Q: The target is secretory antigen SsaA: MKFKKLLSRLLLATGIMFAGTFTYQNIEHTHVSHAASYNYYNRGQCTWWAYQRRAQLGKPVSNRWGNAKNWYYNAQRSGYRTGHIPRRYAVMQSTAGYYGHVAVVERVYNNGSILVSEYNYNVPLGYGTRYLSRSAARSYNYIY

The starting antibody Fv is: VH: EVQLLESGGGLVQPGGSLRLSCAASGFTFSSYFMHWVRQAPGKGLEWVSSIFPEVTLTYYNYKVKGRFTISRDNSKNTLYLQMNSLRAEDTAVYYCARGTSQWFDIWGQGTMVTVSS VL: DIQMTQSPSSVSASVGDRVTITCRASQGIYLNLAWYQQKPGKAPKLLIYAASYLQSGVPSRFSGSGSGTDFTLTISSLQPEDFATYYCQQFLKEPFTFGQGTRLEIK

Computed backbone of the complex, before any changes:
């Protein structure tokens, strides 16, 4: 993981990357959108899928957040809204395992259960979905 | 019994068009990636196009991008390939394939497309 | 494009033989490799995905190994039904390219 690079990006988010006038948010928004233009995660990994799916949905995430276990922290430092309540199209994030795991919330049902889509969970380097109970869903982190 | 049945192949002149169909049965069609893979006579395999379980996310071999359009109708369990501006090098057996990713776990028997004067 | 180069182009072998087919990628592809078997006039059949995972219904005499650029398909004891053409395929980067094929024939 390139923490030095991540730290410099966070520092730039408070200053020069907002270059210009009232476009401060536009530069940060453009930076997030521009940084999301190419998927630098490895195809088949959970991070690759979460990036790809979020880009498809018009809700880009960074292509530089590294291992899934760091995504919640890095999303917060990048100004994303985060929490512990699932919402449709949020990234569901776990720090379990050596690399962590991320999935995308596809549906939230009335009883609080969810359907997620993911790579490399049950299918090595491949796509799958999971149904999670309300209680299981609430045990994870979410990036909105 | 999972099945994929291609149709719509035939003989066409260069610059012509064809629409291939692939009828799927025996599985939840909307939950799988669907693909087209082709094989020229006596040659190897070449990936053509893929479509995600959602009908809006597609990707193409650059050799066909702008000429071919992959689509799916999940209500009819059918995959399509619209082929326009056909060239002699597009001559091949076209296979419909299913996957949980960009490998192909179930294949149809193929439909032959011949592009010649 | 990531070029996939198979060796040998053809191999002649007897029932009961151990056969090894190799596949080399022109750049690193991690574990993003699949193996297929194709008999004449038939569609390909998936054997191995993610370099080493055996597809359901495929006999255990087939195995896959390797990572990065160098991959191997091994048939531990050839059976009559194994005479076919074998293809590797990378699924890391578009276009998802196949090797040129290895034809396995009866000696």
């Amino acid at each position: 993981m390139k923490f030095k690079k991540l730290l410099s990006r966070l520092l730039l988010a408070t200053g020069i990357m907002f270059a210009g006038t009232f476009t401060y948010q536009n530069i940060e928004h453009t930076h997030v959108s521009h940084a999301a233009s190419y998927n630098y995660y490895n195809r088949g990994q959970c991070t690759w899928w979460a990036y790809q799916r979020r880009a498809q949905l018009g809700k880009p995430v960074s292509n530089r957040w590294g291992n899934a276990k760091n995504w919640y922290y890095n999303a917060q430092r990048s100004g994303y809204r985060t929490g512990h309540i699932p919402r449709r199209y949020a990234v569901m994030q776990s720090t379990a395992g050596y690399y962590g795991h991320v999935a995308v919330v596809e549906r939230v049902y009335n009883n609080g259960s969810i359907l997620v889509s993911e790579y490399n969970y049950n299918v090595p380097l491949g796509y799958g979905t999971r149904y999670l109970s309300r209680s299981a869903a609430r045990s994870y982190n979410y990036i909105y | 019994e999972v099945q994929l049945l291609e149709s719509g192949g035939g003989l066409v002149q260069p610059g012509g068009s064809l629409r291939l169909s692939c009828a799927a049965s025996g599985f939840t069609f909307s939950s799988y990636f669907m693909h087209w893979v082709r094989q020229a006579p006596g040659k190897g395999l070449e990936w053509v196009s893929s479509i995600f379980p959602e009908v809006t996310l597609t990707y193409y071999n650059y050799k066909v991008k702008g000429r071919f359009t992959i689509s799916r109708d999940n209500s009819k369990n059918t995959l399509y390939l619209q082929m326009n501006s056909l060239r002699a090098e597009d001559t091949a057996v076209y296979y419909c394939a299913r996957g949980t990713s960009q490998w192909f776990d179930i294949w149809g028997q193929g439909t032959m497309v011949t592009v010649s004067s | 494009d990531i070029q996939m180069t198979q060796s040998p182009s053809s191999v002649s072998a007897s029932v009961g033989d151990r056969v090894t087919i190799t596949c080399r990628a022109s750049q690193g592809i991690y574990l993003n490799l699949a193996w297929y078997q194709q008999k004449p006039g038939k569609a390909p059949k998936l054997l191995i995905y993610a370099a080493s995972y055996l597809q359901s219904g495929v006999p255990s005499r087939f195995s896959g190994s390797g990572s990065g650029t160098d991959f191997t398909l091994t048939i531990s004891s050839l059976q009559p039904e194994d005479f076919a053409t074998y293809y590797c395929q990378q699924f890391l980067k578009e276009p998802f390219t196949f090797g040129q094929g290895t034809r396995l024939e009866i000696k």

A: The structures are computed models, so every effect on binding is a prediction rather than a measurement.

Q: Numbering each chain sequentially, what does heavy-chain W103Y do in the first trial?

A: It reduces predicted binding. This CDR-H3 tryptophan rests against target V123, L125 and G126, and tyrosine may be too small to cover that loop. The variant has no reliable pose to confirm this.

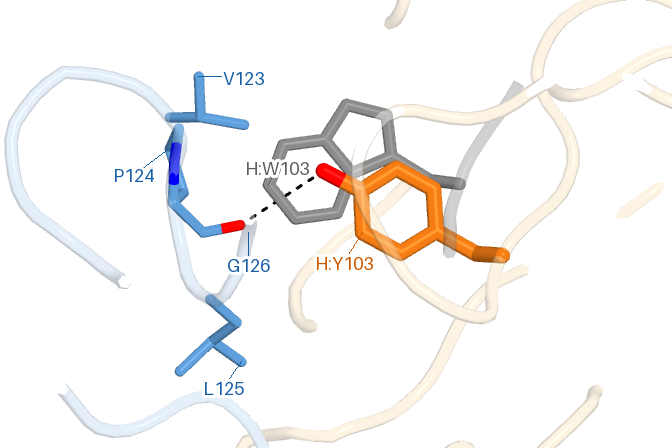
Heavy-chain W103Y beside target V123, P124, L125 and G126, with the old side chain gray, the new one orange and the target residues blue. Throughout, dashed lines are the polar contacts of just the one model drawn; only those that persist from model to model count as bonds in the text.

Q: What about light-chain Y49M with E94W?

A: Predicted binding is greatly reduced. Framework Y49 lies against target P124, while E94 in CDR-L3 forms a salt bridge with target R43. Losing the ring or the charge could be responsible, but the mutations come together and the variant's placement is uncertain.

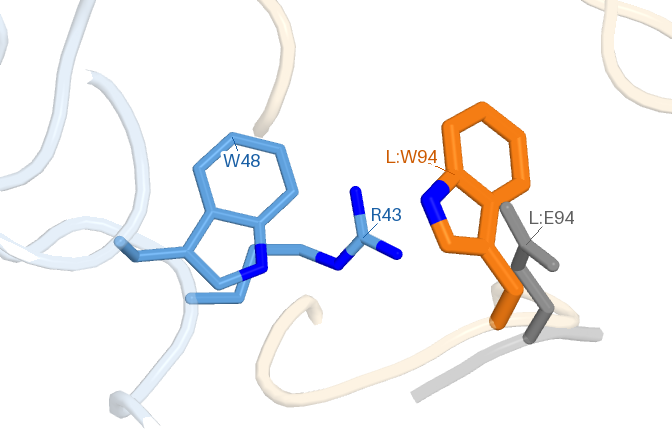
Light-chain E94W near target R43 and W48, overlaid on the earlier pose.

Q: And light-chain L92F?

A: This reduces predicted binding. L92 in CDR-L3 hydrogen-bonds to target R43 through its backbone, which phenylalanine could also do. Without a dependable new pose, the contacts leave the loss unexplained.

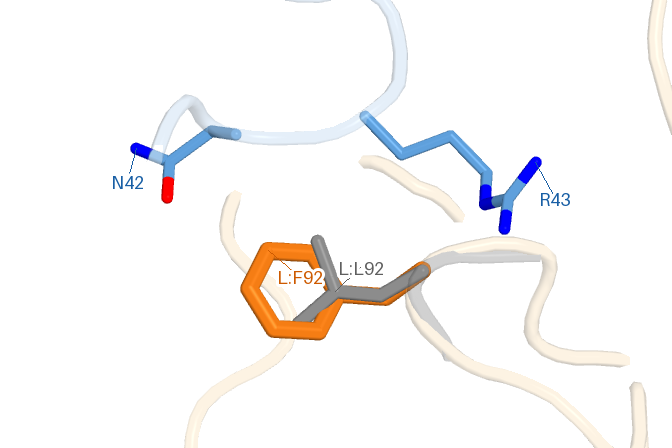
Light-chain L92F near target N42 and R43, overlaid on the earlier pose.

Q: How does light-chain F96W fare?

A: Predicted binding is reduced. The CDR-L3 phenylalanine sits against target R43. A larger ring may fit less well there, though the variant cannot be placed with confidence.

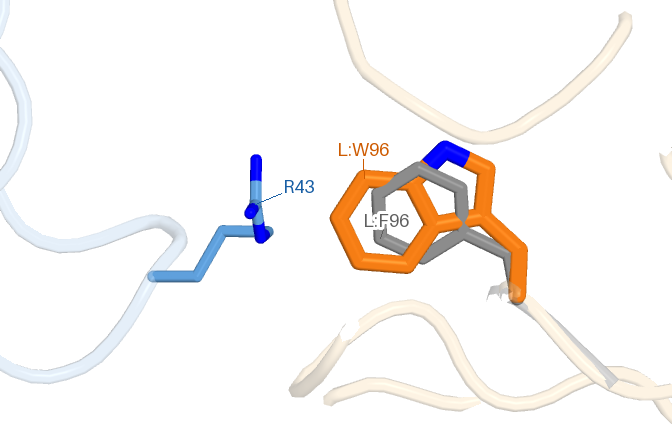
Light-chain F96W beside target R43, overlaid on the earlier pose.

Q: What happens with heavy-chain L57I and T100H?

A: Predicted binding improves, making this the best design so far. In CDR-H2, I57 touches target Q56 as leucine did. In CDR-H3, H100 keeps the backbone-to-backbone hydrogen bond with target Y127, adds a side-chain bond to that backbone, and reaches target V123. Heavy-chain S101 also meets target Y119, while light-chain A50 leaves target P124. Histidine's ability to both pack and hydrogen-bond may help, but neither mutation is tested alone.

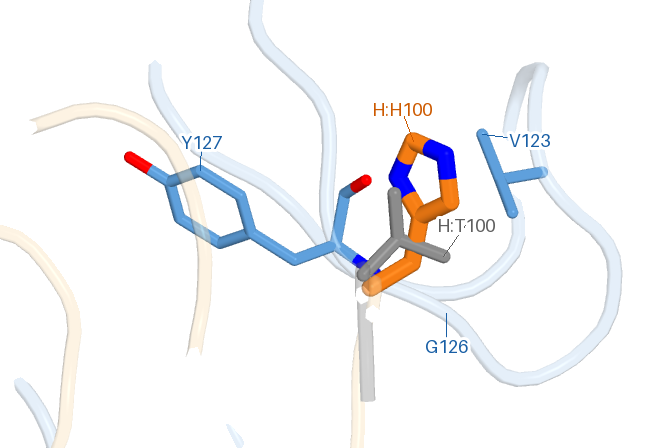
Heavy-chain T100H with target V123, G126 and Y127, the old binder overlaid on the new pose.

Q: On that design, what does light-chain N32G do?

A: It sharply reduces predicted binding. N32 in CDR-L1 hydrogen-bonds to the backbone of target R43. Glycine removes that side chain and may loosen the loop, although no trustworthy pose emerges to show it.

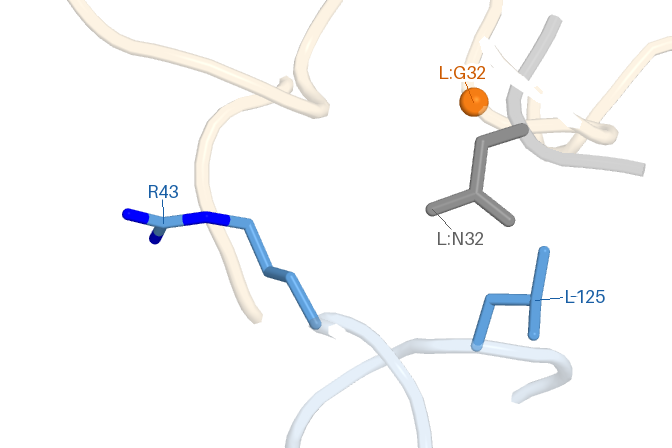
Light-chain N32G near target R43 and L125.

Q: And heavy-chain Q102F?

A: Predicted binding is improved, and the mutation is kept. The CDR-H3 glutamine only grazes target R43, whereas phenylalanine packs against it. An aromatic face plausibly suits arginine's flat, positively charged end.

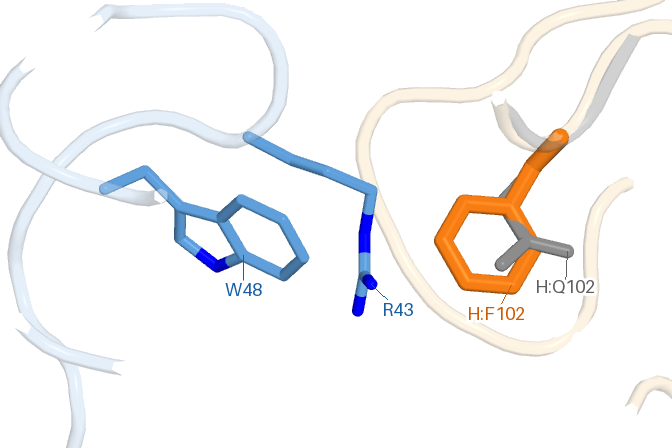
Heavy-chain Q102F with target R43 and W48, the old binder overlaid on the new pose.

Q: What comes of heavy-chain F52G with V55D?

A: Together they improve predicted binding, and both carry forward. In CDR-H2, G52 gives up phenylalanine's contact with target W49. Position 55 had no lasting contact, but as aspartate it forms a salt bridge with target R53 and touches target Q56. The pose shifts, so the benefit could come from the charge, the room left by glycine, or both.

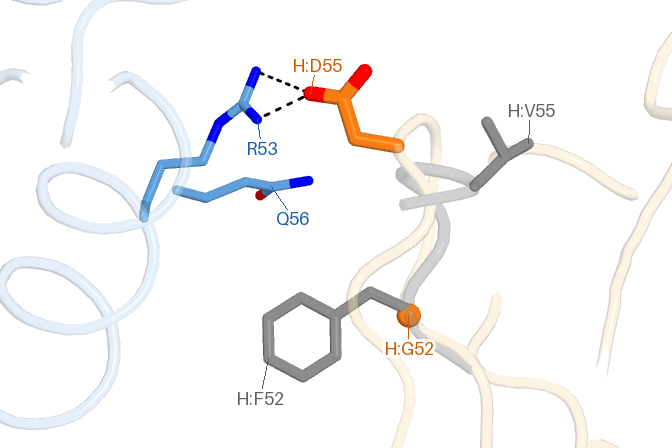
Heavy-chain F52G and V55D with target R53 and Q56, the old binder overlaid on the new pose.

Q: How about heavy-chain F33I?

A: There is a large reduction in predicted binding. F33 in CDR-H1 lies against target Y119 and Y127, while isoleucine merely brushes Y119. The pose shifts, and heavy-chain S101 trades its packing and hydrogen bond with target Y119 for a bond to the backbone of target L125. The tyrosines appear to favor an aromatic partner.

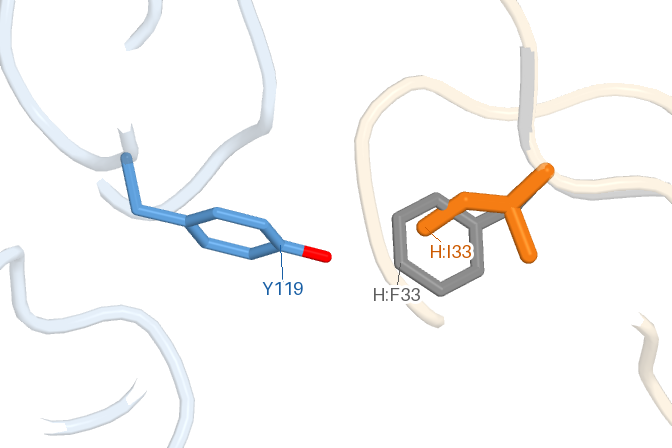
Heavy-chain F33I with target Y119, the old binder overlaid on the new pose.

Q: What does heavy-chain Y59F do?

A: It leaves predicted binding essentially unchanged, so Y59 stays. Without its hydroxyl, this CDR-H2 residue loses a hydrogen bond to target Q52 and rests on target W48, which heavy-chain F102 now meets too. The new packing may offset the lost bond.

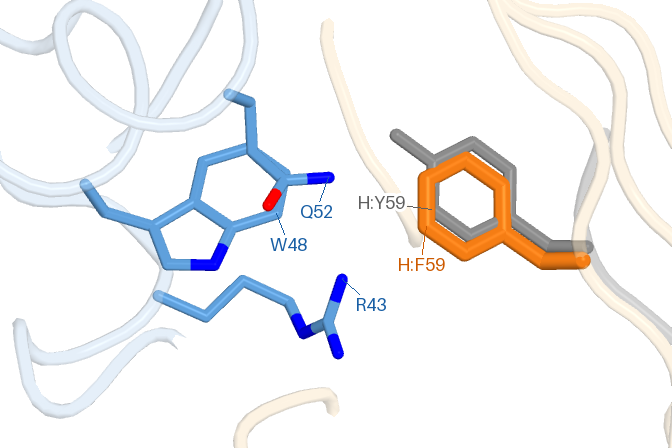
Heavy-chain Y59F near target R43, W48 and Q52.

Q: And light-chain A50Y?

A: Predicted binding is strongly reduced. This CDR-L2 alanine sits against target L125, where tyrosine may not have room. Crowding is only an inference, since the variant's pose is unreliable.

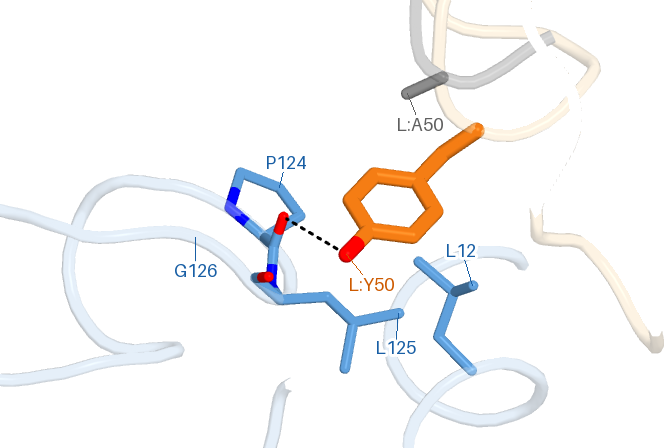
Light-chain A50Y with target L12, P124, L125 and G126.

Q: What is the result of heavy-chain E54I?

A: It improves predicted binding and joins the best design so far. E54 in CDR-H2 began with a salt bridge to target R53, close to the like-charged target E106, but by now it only skims target Y127. Isoleucine packs against target W49, R53 and E106. It probably fits their nonpolar portions while avoiding charge repulsion. Heavy-chain D55 also gains contact with target W49.

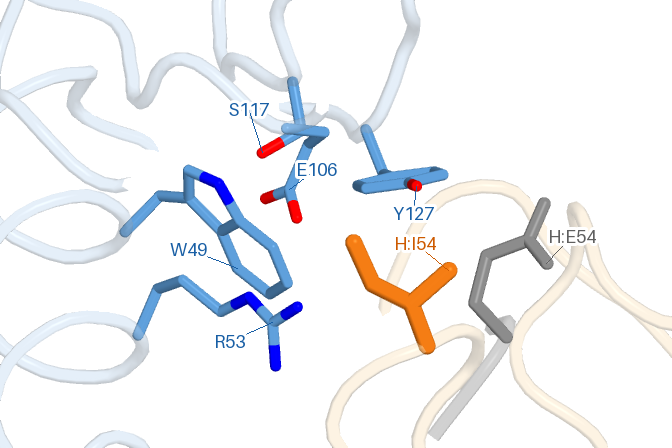
Heavy-chain E54I among target W49, R53, E106, S117 and Y127.

Q: What about heavy-chain H100R with light-chain F96W?

A: The pair reduces predicted binding. Heavy-chain R100 still touches target V123 and keeps the backbone pairing with target Y127, but loses histidine's additional hydrogen bond and its contact with target G126. Light-chain W96 stays against target R43. Heavy-chain F33 leaves target Y127, and heavy-chain F102 gains target W48. F96W was unfavorable alone earlier, so it may contribute here.

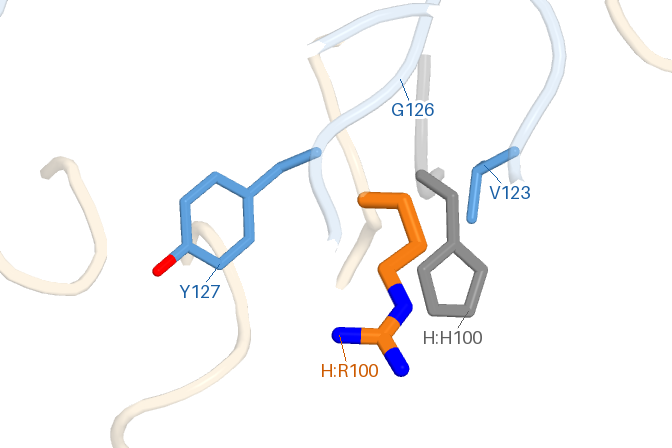
Heavy-chain H100R beside target V123, G126 and Y127.

Q: And heavy-chain H100R with light-chain L92R?

A: Predicted binding is about the same, and neither is kept. The heavy-chain contacts change as in the previous trial. Light-chain R92 retains the backbone bond to target R43 and picks up target N42, while light-chain Y30 loses its packing there. Both mutations may be tolerated, or their effects may cancel.

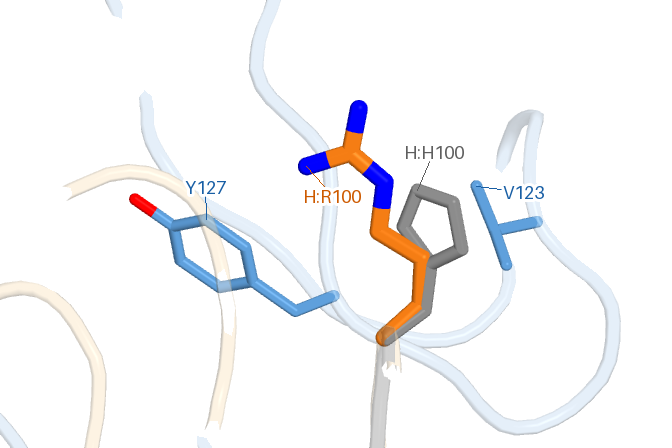
Heavy-chain H100R with target V123 and Y127, the old binder overlaid on the new pose.

Q: How do heavy-chain F33L and light-chain L92N fare?

A: They reduce predicted binding substantially. Heavy-chain L33 scarcely reaches target Y119 and Y127, where phenylalanine packed, and heavy-chain S101 loses its hold on Y119. Light-chain N92 keeps only a glancing contact with target R43 in place of the backbone bond. The resemblance to F33I suggests the missing ring matters, though L92N may share responsibility.

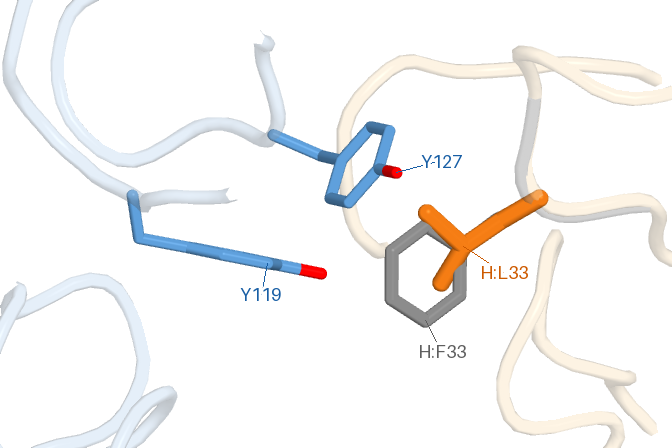
Heavy-chain F33L with target Y119 and Y127, the old binder overlaid on the new pose.

Q: Which design is best overall?

A: The one carrying heavy-chain F52G, E54I, V55D, L57I, T100H and Q102F, with the original light chain. Its predicted binding is greatly improved over the start, and its interface is modelled with confidence.

Its sequence is: VH: EVQLLESGGGLVQPGGSLRLSCAASGFTFSSYFMHWVRQAPGKGLEWVSSIGPIDTITYYNYKVKGRFTISRDNSKNTLYLQMNSLRAEDTAVYYCARGHSFWFDIWGQGTMVTVSS VL: DIQMTQSPSSVSASVGDRVTITCRASQGIYLNLAWYQQKPGKAPKLLIYAASYLQSGVPSRFSGSGSGTDFTLTISSLQPEDFATYYCQQFLKEPFTFGQGTRLEIK

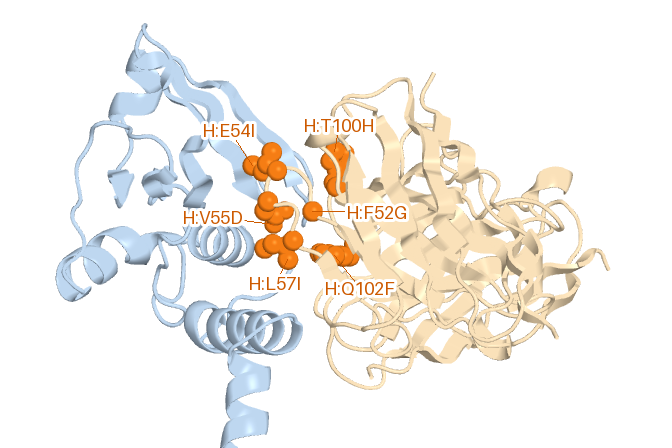
The whole final complex, with the target pale blue, the binder pale orange and side chains that differ from the start as orange spheres.

Q: What does this target want from a binder?

A: The predictions favor aromatic packing: heavy-chain F33 against target Y119 and Y127, and heavy-chain W103 with light-chain Y49, Y53 and F91 along the target's V123 to G126 loop. Heavy-chain H100 and S101 add hydrogen bonds, while light-chain position 50 appears best kept small.

Around target R43, they favor phenylalanines at heavy-chain 102 and light-chain 96, hydrogen bonds from light-chain N32 and the L92 backbone, and probably the charge of light-chain E94. Near target W49 and R53, isoleucine is preferred to glutamate at heavy-chain 54. Heavy-chain G52 and D55 are favored as a pair, with D55 ending up against target W49 and Q56, without its earlier salt bridge.

They argue against aliphatic replacements for heavy-chain F33, tyrosine at heavy-chain 103, glycine at light-chain 32, and added aromatic bulk at light-chain 50, 92 or 96.